Q: The target is an OmpR/PhoB-type domain-containing protein from Bacteria, and the binder is an antibody Fv with one heavy and one light chain, each numbered sequentially from its first residue.
Target sequence: MAQRGEYVGKLIVLSLDESEKIIYDKIMKIVGESDICVDKTLLKEQEPMRIGELYIQSEQHKVLKRDQEVRLTNIEFRILYVLALHQGSILSKEQIYNFVWNGEYLRDDSNITSHIRRLRKKIEDDPSRPEYIQTVRGVGYRMNMVKKE
Starting heavy and light chains: VH: DVQLQESGPSLVKPSQTLSLTCSVTGDSVSLYDWSWIRKFPGNRLEYMGYVWPVGLTYYNPSLKSRISITRDTSKNQYYLDLNSVTTEDTATYYCANGGLDYWGQGTLVTVSA VL: DIVLTQSPATLSVTPGNSVSLSCRASQSVDNDLHWYQQKSHESPRLLIKAASTRASGIPSRFSGSGSGTDFTLSINSVETEDFGMYFCQQSYINPLTFGGGTKLEIK

A model of the two together, with the target as the first chain:
Amino acid sequence: MAQRGEYVGKLIVLSLDESEKIIYDKIMKIVGESDICVDKTLLKEQEPMRIGELYIQSEQHKVLKRDQEVRLTNIEFRILYVLALHQGSILSKEQIYNFVWNGEYLRDDSNITSHIRRLRKKIEDDPSRPEYIQTVRGVGYRMNMVKKE
Amino acid sequence: DVQLQESGPSLVKPSQTLSLTCSVTGDSVSLYDWSWIRKFPGNRLEYMGYVWPVGLTYYNPSLKSRISITRDTSKNQYYLDLNSVTTEDTATYYCANGGLDYWGQGTLVTVSA
Amino acid sequence: DIVLTQSPATLSVTPGNSVSLSCRASQSVDNDLHWYQQKSHESPRLLIKAASTRASGIPSRFSGSGSGTDFTLSINSVETEDFGMYFCQQSYINPLTFGGGTKLEIK
Repeated sequence: MAQRGEYVGKLIVLSLDESEKIIYDKIMKIVGESDICVDKTLLKEQEPMRIGELYIQSEQHKVLKRDQEVRLTNIEFRILYVLALHQGSILSKEQIYNFVWNGEYLRDDSNITSHIRRLRKKIEDDPSRPEYIQTVRGVGYRMNMVKKE
Repeated sequence: DVQLQESGPSLVKPSQTLSLTCSVTGDSVSLYDWSWIRKFPGNRLEYMGYVWPVGLTYYNPSLKSRISITRDTSKNQYYLDLNSVTTEDTATYYCANGGLDYWGQGTLVTVSA
Repeated sequence: DIVLTQSPATLSVTPGNSVSLSCRASQSVDNDLHWYQQKSHESPRLLIKAASTRASGIPSRFSGSGSGTDFTLSINSVETEDFGMYFCQQSYINPLTFGGGTKLEIK
């Protein structure tokens, strides 16, 4: 990170305490709506996530459904993870692409829709009526808010 | 115009930790995947792991808890730590981006008593 | 792990002739198969990505084909600078894996 100060078109570093939470939330919302990738290592985002019957072992890049491992491709896991990390929020195809491929590396130009179709076949009980990965027509995709006791 | 360069020791004793640095220029370490790969004598390549921009790391299970990949965005560098090395860890170590289309020059590390 | 088996291990060719190098995956990797060249004392260089797409700056004499489990790198009219090692690599499932390589040599 750069030193604190005013830099045109570069990096800004802010030190915010708990009394400044409103400012923090506004900044994170703006960043979350952009194509800029955020390094969440400083935010300790490697904790496991549980969504309904899915258990996402973030650190191991593994997914369990009802305690059974679901083998995902590299791209499928990345899509699932990003959607789970932003559970309840709609991510456009462009946002998913940028999170998964980082935009500037032409690593894989595969259609996001194709990858999501294959991911649904692996994690949804009925891929034609998905409970987890919802399509929001004309906007993008969302991980549903699946209540758990 | 991304450039990567490995640096670190060329000789490490068994049971020690192998620590390497990759210096990245021409792009930001915080925005992309960054990987470590090694090539053993006999031309066998092994993918060691990566750090993803969202902060998640992946490590080849063959290396289990011996490997750590970290980064320092203020220095635009990322690092490899490989613990408890043996002579079987003798290899040329490369840093590379996630797409494996930009590679460093490689650094030979010999593990010997 | 997905095993990539390259054949032949060594391929001798006279410059000007064409060759084909094979990579077979132990299970389907769709099109997530990539080809690299590594000359002596150099780092690997990406030639072909996603089975058939040439990387930036790669001459048109290099081409890739195949999908699923069987892949081919073709070099039309081999030039002297093409001699060296060739590796395939899959990015379909972690861990990423490489093939054992094919050495392309003169004669």
How does this design sit on the target?

A: Domains of this family typically bind DNA in bacterial response regulators. Every structure and every binding effect discussed here comes from a prediction model, not from a laboratory test. In the modelled pose, the heavy chain covers most of the site. D33 forms a salt bridge with target R78, and L56 nestles among target Q46, S58, H61, F77 and Y81. W52 lies over R78, Y81 and V82, and its side chain hydrogen-bonds to the backbone of F99. The light chain adds a smaller patch, where Y92, I93 and N94 meet target T73 and N74.

Q: Start with heavy D33, in CDR-H1, which has that salt bridge with target R78 and a hydrogen bond to N102. A basic question: what does D33→Y do to predicted affinity for the target?

A: It reduces it, so the starting design remains the incumbent. The model gives no dependable pose for Y33, so its new contacts can't be read. The likely cost is the negative charge that faced R78, which tyrosine lacks.

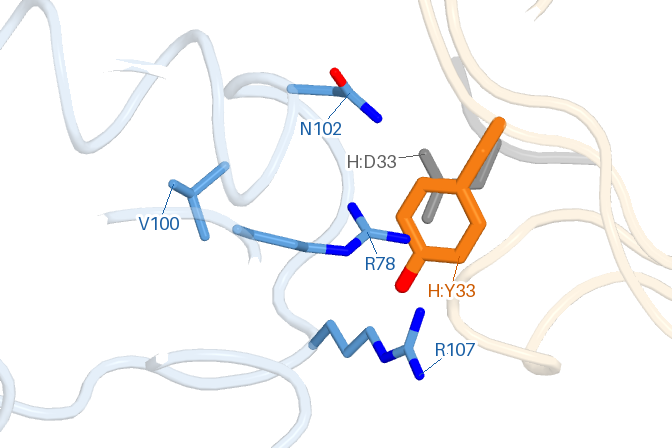
Heavy D33→Y laid onto the earlier design's pose, with the old side chain gray, the new one orange and target residues R78, V100, N102 and R107 blue. Throughout, dashed lines are the polar contacts of just the one model drawn; the text follows the consensus of the predictions, so the two can differ.

Q: Heavy L56, in CDR-H2, touches target Q46, S58, H61, F77 and Y81. Summarise the predicted binding consequence of the L56→T variant.

A: Reduced binding, and the incumbent stays. Again the pose is too uncertain to say what T56 touches. Threonine is smaller and more polar than leucine, so it probably fills this partly aromatic pocket less well.

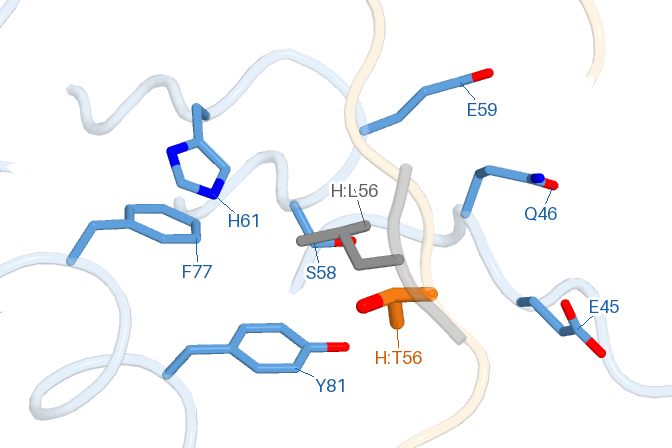
Heavy L56→T beside target residues E45, Q46, S58, E59, H61, F77 and Y81.

Q: Heavy Y102, in CDR-H3, has no steady contact with the target. Does the Y102→N variant bind more tightly than the incumbent, by prediction?

A: No, about as tightly, so the swap isn't carried forward. N102 of the heavy chain finds no steady target contact either, although the pose shifts. A side chain that does little at the interface probably has little to lose.

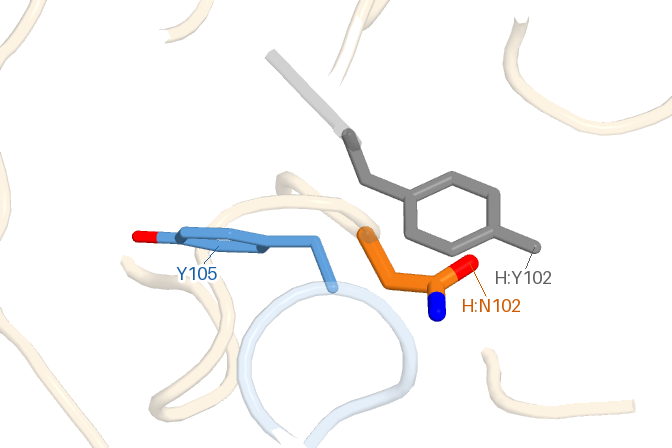
Heavy Y102→N, with target residue Y105.

Q: Back to heavy D33, still paired with target R78 and N102. Is the D33→F variant worth pursuing for binding?

A: No, it is predicted to bind worse, and the incumbent is kept. F33 has no reliable pose. Phenylalanine, like tyrosine, carries no charge to offer R78, which is the simplest explanation that covers both variants.

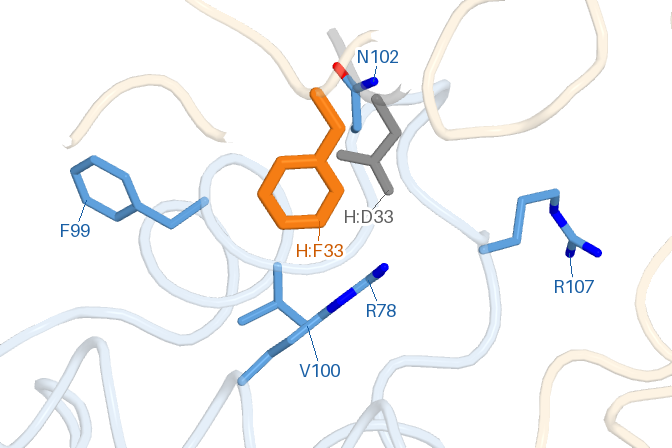
Heavy D33→F near target residues R78, F99, V100, N102 and R107.

Q: On the light chain, I93 in CDR-L3 rests against target T73. Gain, loss or no change in predicted binding from I93→S?

A: Loss, so I93 stays in the incumbent. The model can't place S93 with confidence. Serine is smaller and more polar, and probably gives up the greasy surface that isoleucine laid against T73.

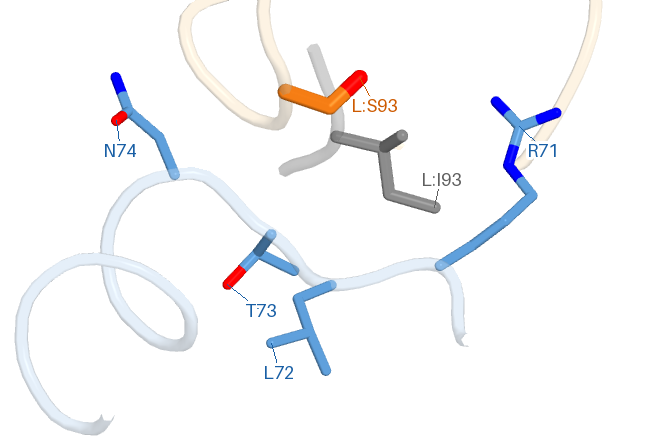
Light I93→S, with target residues R71, L72, T73 and N74.

Q: Heavy P53, in CDR-H2, only grazes target N102. Does the P53→L variant weaken or strengthen the predicted association with the target?

A: It strengthens it, by a large margin, and becomes the new incumbent. L53 now lies against target F99, and the pose shifts. Leucine's flexible hydrophobic side chain probably suits an aromatic neighbour better than proline's compact ring.

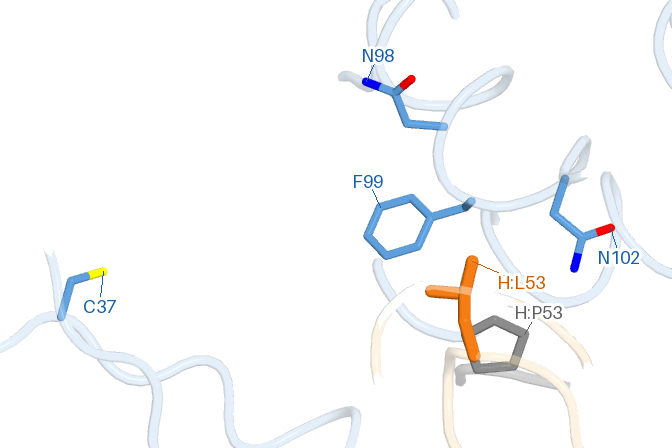
Heavy P53→L beside target residues C37, N98, F99 and N102.

Q: With L53 in place, consider heavy Y58 in CDR-H2, which stacks up against target H61. What does Y58→L do to predicted affinity?

A: It lowers it, and the incumbent holds. L58 still touches H61 in a shifted pose, so the contact list alone doesn't explain the loss. Leucine is smaller than tyrosine and may simply cover less of the target.

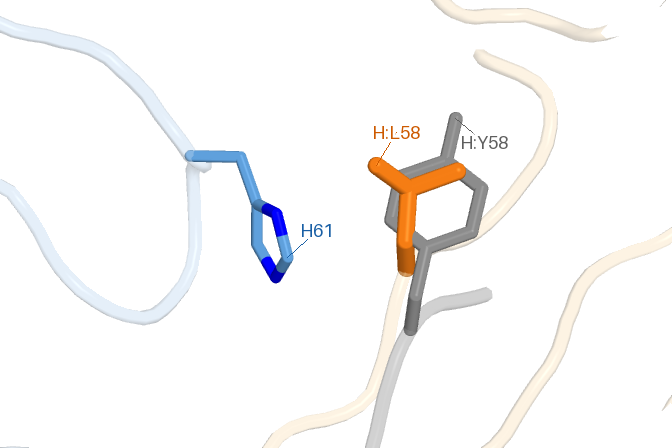
Heavy Y58→L, with target residue H61.

Q: Next, two light-chain swaps together in CDR-L3. Y92 touches target T73 and shares a backbone-to-backbone hydrogen bond with N74, while N94 only brushes H61 and N74. Summarise the predicted consequence of the Y92→E/N94→Y variant.

A: Much reduced binding, so neither swap is kept. E92 retains both of Y92's contacts, Y94 settles on N74, and heavy Y50 even gains a hydrogen bond to H61. The contacts don't account for so large a drop. The new negative charge or the added bulk may be at fault, but the pair can't be separated here.

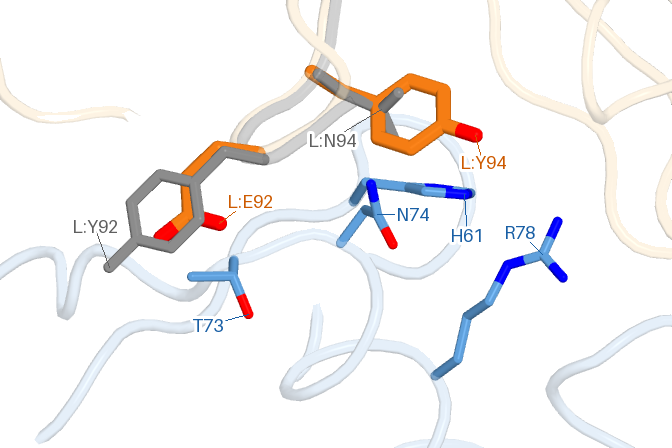
Light Y92→E/N94→Y around target residues H61, T73, N74 and R78.

Q: Heavy Y32, in CDR-H1, now barely reaches target N102. Does the Y32→R variant bind more tightly than the incumbent in the predictions?

A: Yes, more tightly, and it takes over as the incumbent. R32 hydrogen-bonds to N102 and lies against it, while heavy Y50 gains contact with H61. Arginine's long, polar side chain is probably well suited to the polar N102.

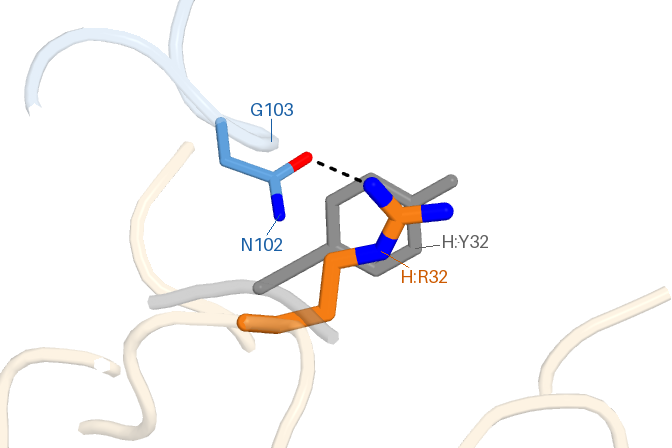
Heavy Y32→R, with target residues N102 and G103.

Q: The next variant changes both chains: heavy R32→F and light L96→Y. R32 hydrogen-bonds to target N102, and L96 in CDR-L3 just skims N74. Is it worth pursuing for binding?

A: No, it is predicted to bind worse, so R32 and L96 both stay. F32 still touches N102 but loses the hydrogen bond, which a phenylalanine side chain cannot make. Y96 and light N94 each gain a hydrogen bond to N74, apparently without making up the difference. Since the swaps came together, the blame can't be assigned firmly.

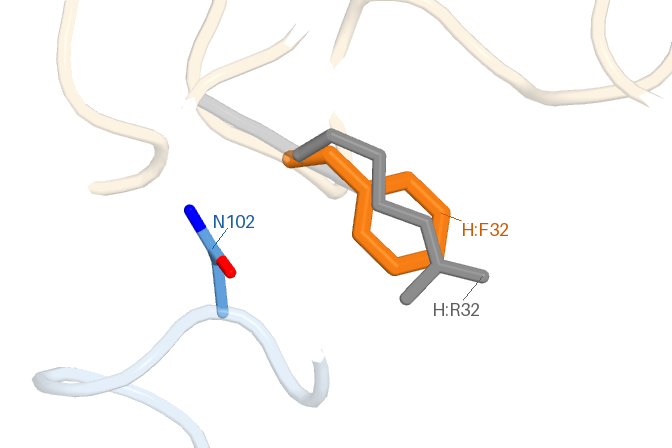
Heavy R32→F/light L96→Y, with the old binder laid onto the new pose and target residue N102 shown.

Q: Two more on the light chain: D32→S in CDR-L1 and S91→D in CDR-L3. D32 has no steady target contact, and S91 sits at the edge of N74. Gain, loss or no change?

A: No real change is predicted, and the incumbent stays. S32 hydrogen-bonds to target R107, the backbone of D91 hydrogen-bonds to N74, and N94 also bonds to N74. Against that, heavy V54 loses its contact with Y81. The gains and the loss may roughly cancel.

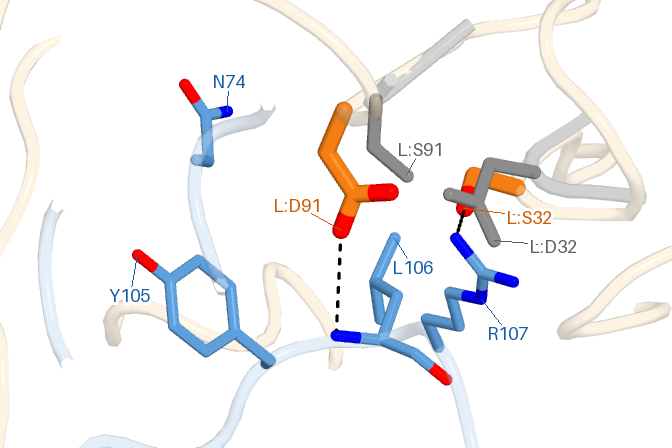
Light S91→D/D32→S among target residues N74, Y105, L106 and R107.

Q: Now S91→D returns with a different partner, light L96→N, and D32 is left alone. S91 and L96 both lie at the margin of target N74. Does this variant weaken or strengthen the predicted association?

A: It strengthens it, and both swaps join the incumbent. The backbone of D91 and the side chain of N96 each hydrogen-bond to N74, and N94 reaches it through both backbone and side chain. Heavy Y50 lets go of R78. Polar groups probably suit the polar N74, but S91→D showed no benefit beside D32→S, so the credit belongs to the pair.

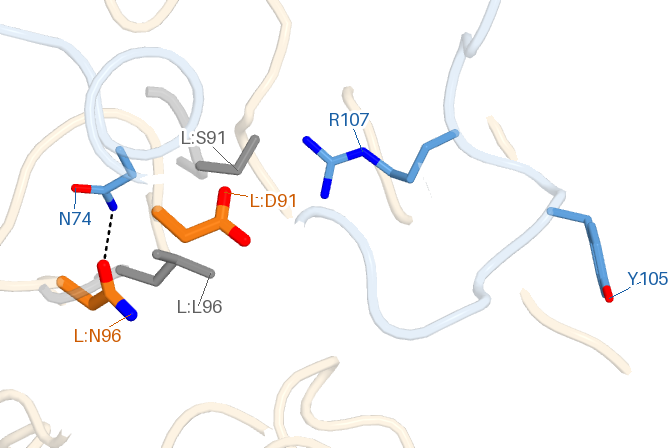
Light S91→D/L96→N, with target residues N74, Y105 and R107.

Q: Heavy Y58 again, still against target H61. What does Y58→H do to predicted affinity?

A: It lowers it, and Y58 remains. H58 keeps touching H61 while the pose shifts, so the listed contact again fails to explain the result. Histidine, like leucine, is smaller than tyrosine, and lost coverage would fit both variants.

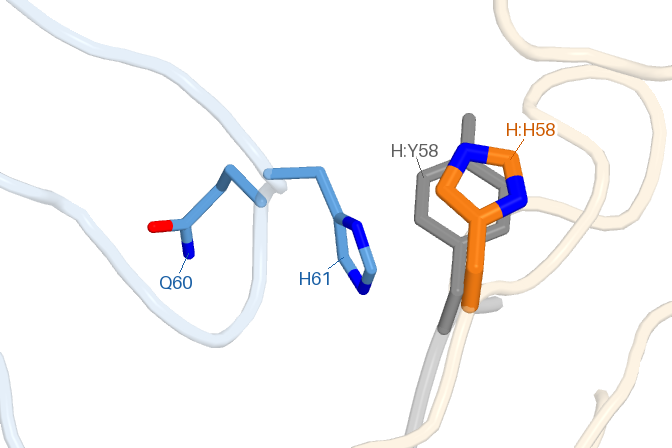
Heavy Y58→H, with target residues Q60 and H61.

Q: Heavy G55, in CDR-H2, merely skirts target Q46. Summarise the predicted consequence of the G55→N variant.

A: Greatly reduced binding, so the incumbent keeps its glycine. N55 grazes S15, L16 and Q46. R32 and D33 pick up hydrogen bonds in the loop at 102 to 104, but W52 and V54 both lose F99, and L56 loses S58. Asparagine's extra bulk probably pushes the neighbouring residues out of place.

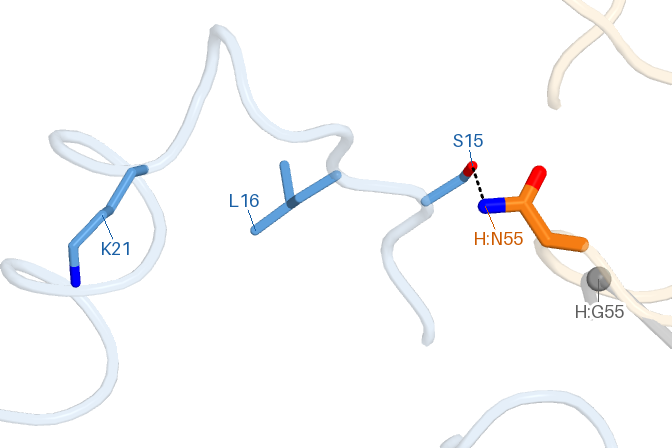
Heavy G55→N, with target residues S15, L16 and K21.

Q: Next door, heavy V54 presses on target F99. Does the V54→G variant bind more tightly than the incumbent, by prediction?

A: No, far less tightly, and V54 is retained. G54 has no steady target contact. W52 turns up against H61 but loses V82 and F99, including its hydrogen bond to the F99 backbone. Glycine has no side chain to offer the aromatic F99, which is the likeliest root of the trouble.

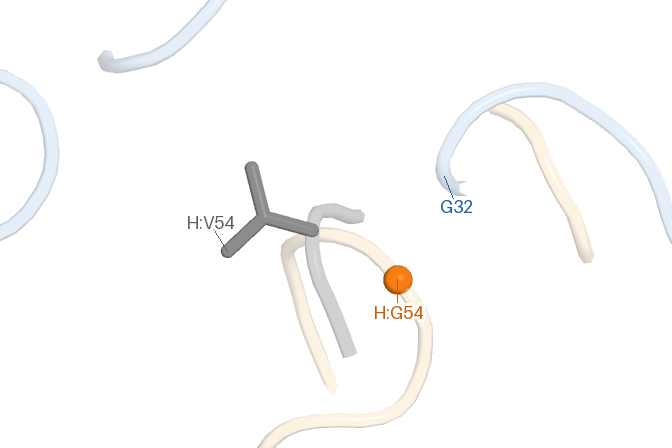
Heavy V54→G, with the old binder laid onto the new pose and target residue G32 shown.

Q: Light Y92, beside target T73 and backbone-bonded to N74, gets a single swap this time. Is Y92→N worth pursuing for binding?

A: Not for binding, which is predicted to be about the same, so the incumbent is unchanged. N92 keeps both contacts, and heavy R32 and N97 gain contact with target Y105. The preserved backbone bond probably matters more here than the aromatic ring.

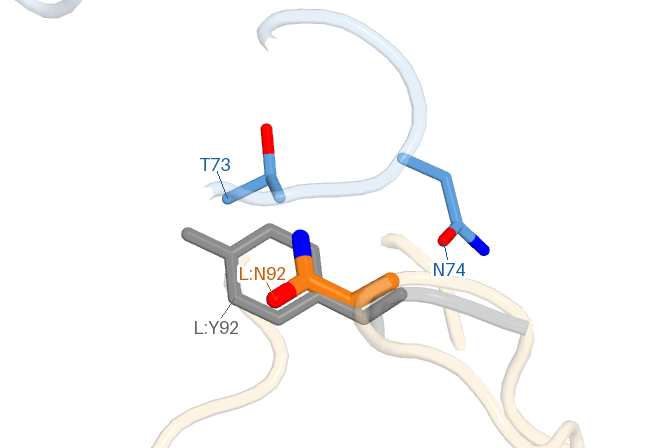
Light Y92→N, with target residues T73 and N74.

Q: Which design stands as the overall best?

A: The one carrying heavy Y32→R and P53→L with light S91→D and L96→N. It is predicted to bind far better than the start, through a confidently modelled interface.
Best heavy and light chains: VH: DVQLQESGPSLVKPSQTLSLTCSVTGDSVSLRDWSWIRKFPGNRLEYMGYVWLVGLTYYNPSLKSRISITRDTSKNQYYLDLNSVTTEDTATYYCANGGLDYWGQGTLVTVSA VL: DIVLTQSPATLSVTPGNSVSLSCRASQSVDNDLHWYQQKSHESPRLLIKAASTRASGIPSRFSGSGSGTDFTLSINSVETEDFGMYFCQQDYINPNTFGGGTKLEIK

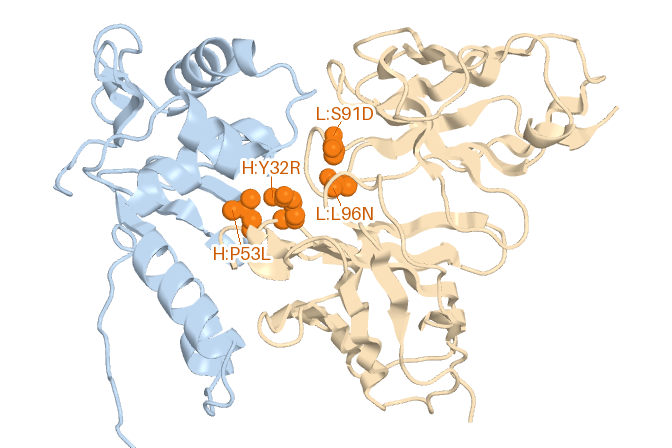
The whole final complex, with the target pale blue, the binder pale orange and the side chains that differ from the start as orange spheres.

Q: What, then, does this target want from a binder?

A: The predictions favor a heavy chain that combines one well-placed acid with a greasy CDR-H2. At heavy 33, keep the aspartate facing target R78, since both aromatic replacements lose out. At 53, 54 and 56, use hydrophobic side chains: leucine and valine against F99, and leucine in the pocket around F77 and Y81. Avoid glycine at 54 and threonine at 56. Leave 55 as glycine, because asparagine there is costly. Keep tyrosine at 58, as neither smaller replacement holds up. W52 makes many contacts but was never varied, so its importance is only inferred.

At heavy 32, arginine suits N102 better than tyrosine does. Phenylalanine looks poor there, though it was tried only alongside a light-chain swap.

On the light chain, the predictions favor isoleucine over serine at 93, and polar contacts to N74 from the 91 and 96 pair, whose separate shares are unknown. Position 92 accepts tyrosine or asparagine; glutamate there failed only in company with N94→Y, so both deserve caution. Heavy 102 seems to matter little for binding, at least when tyrosine becomes asparagine.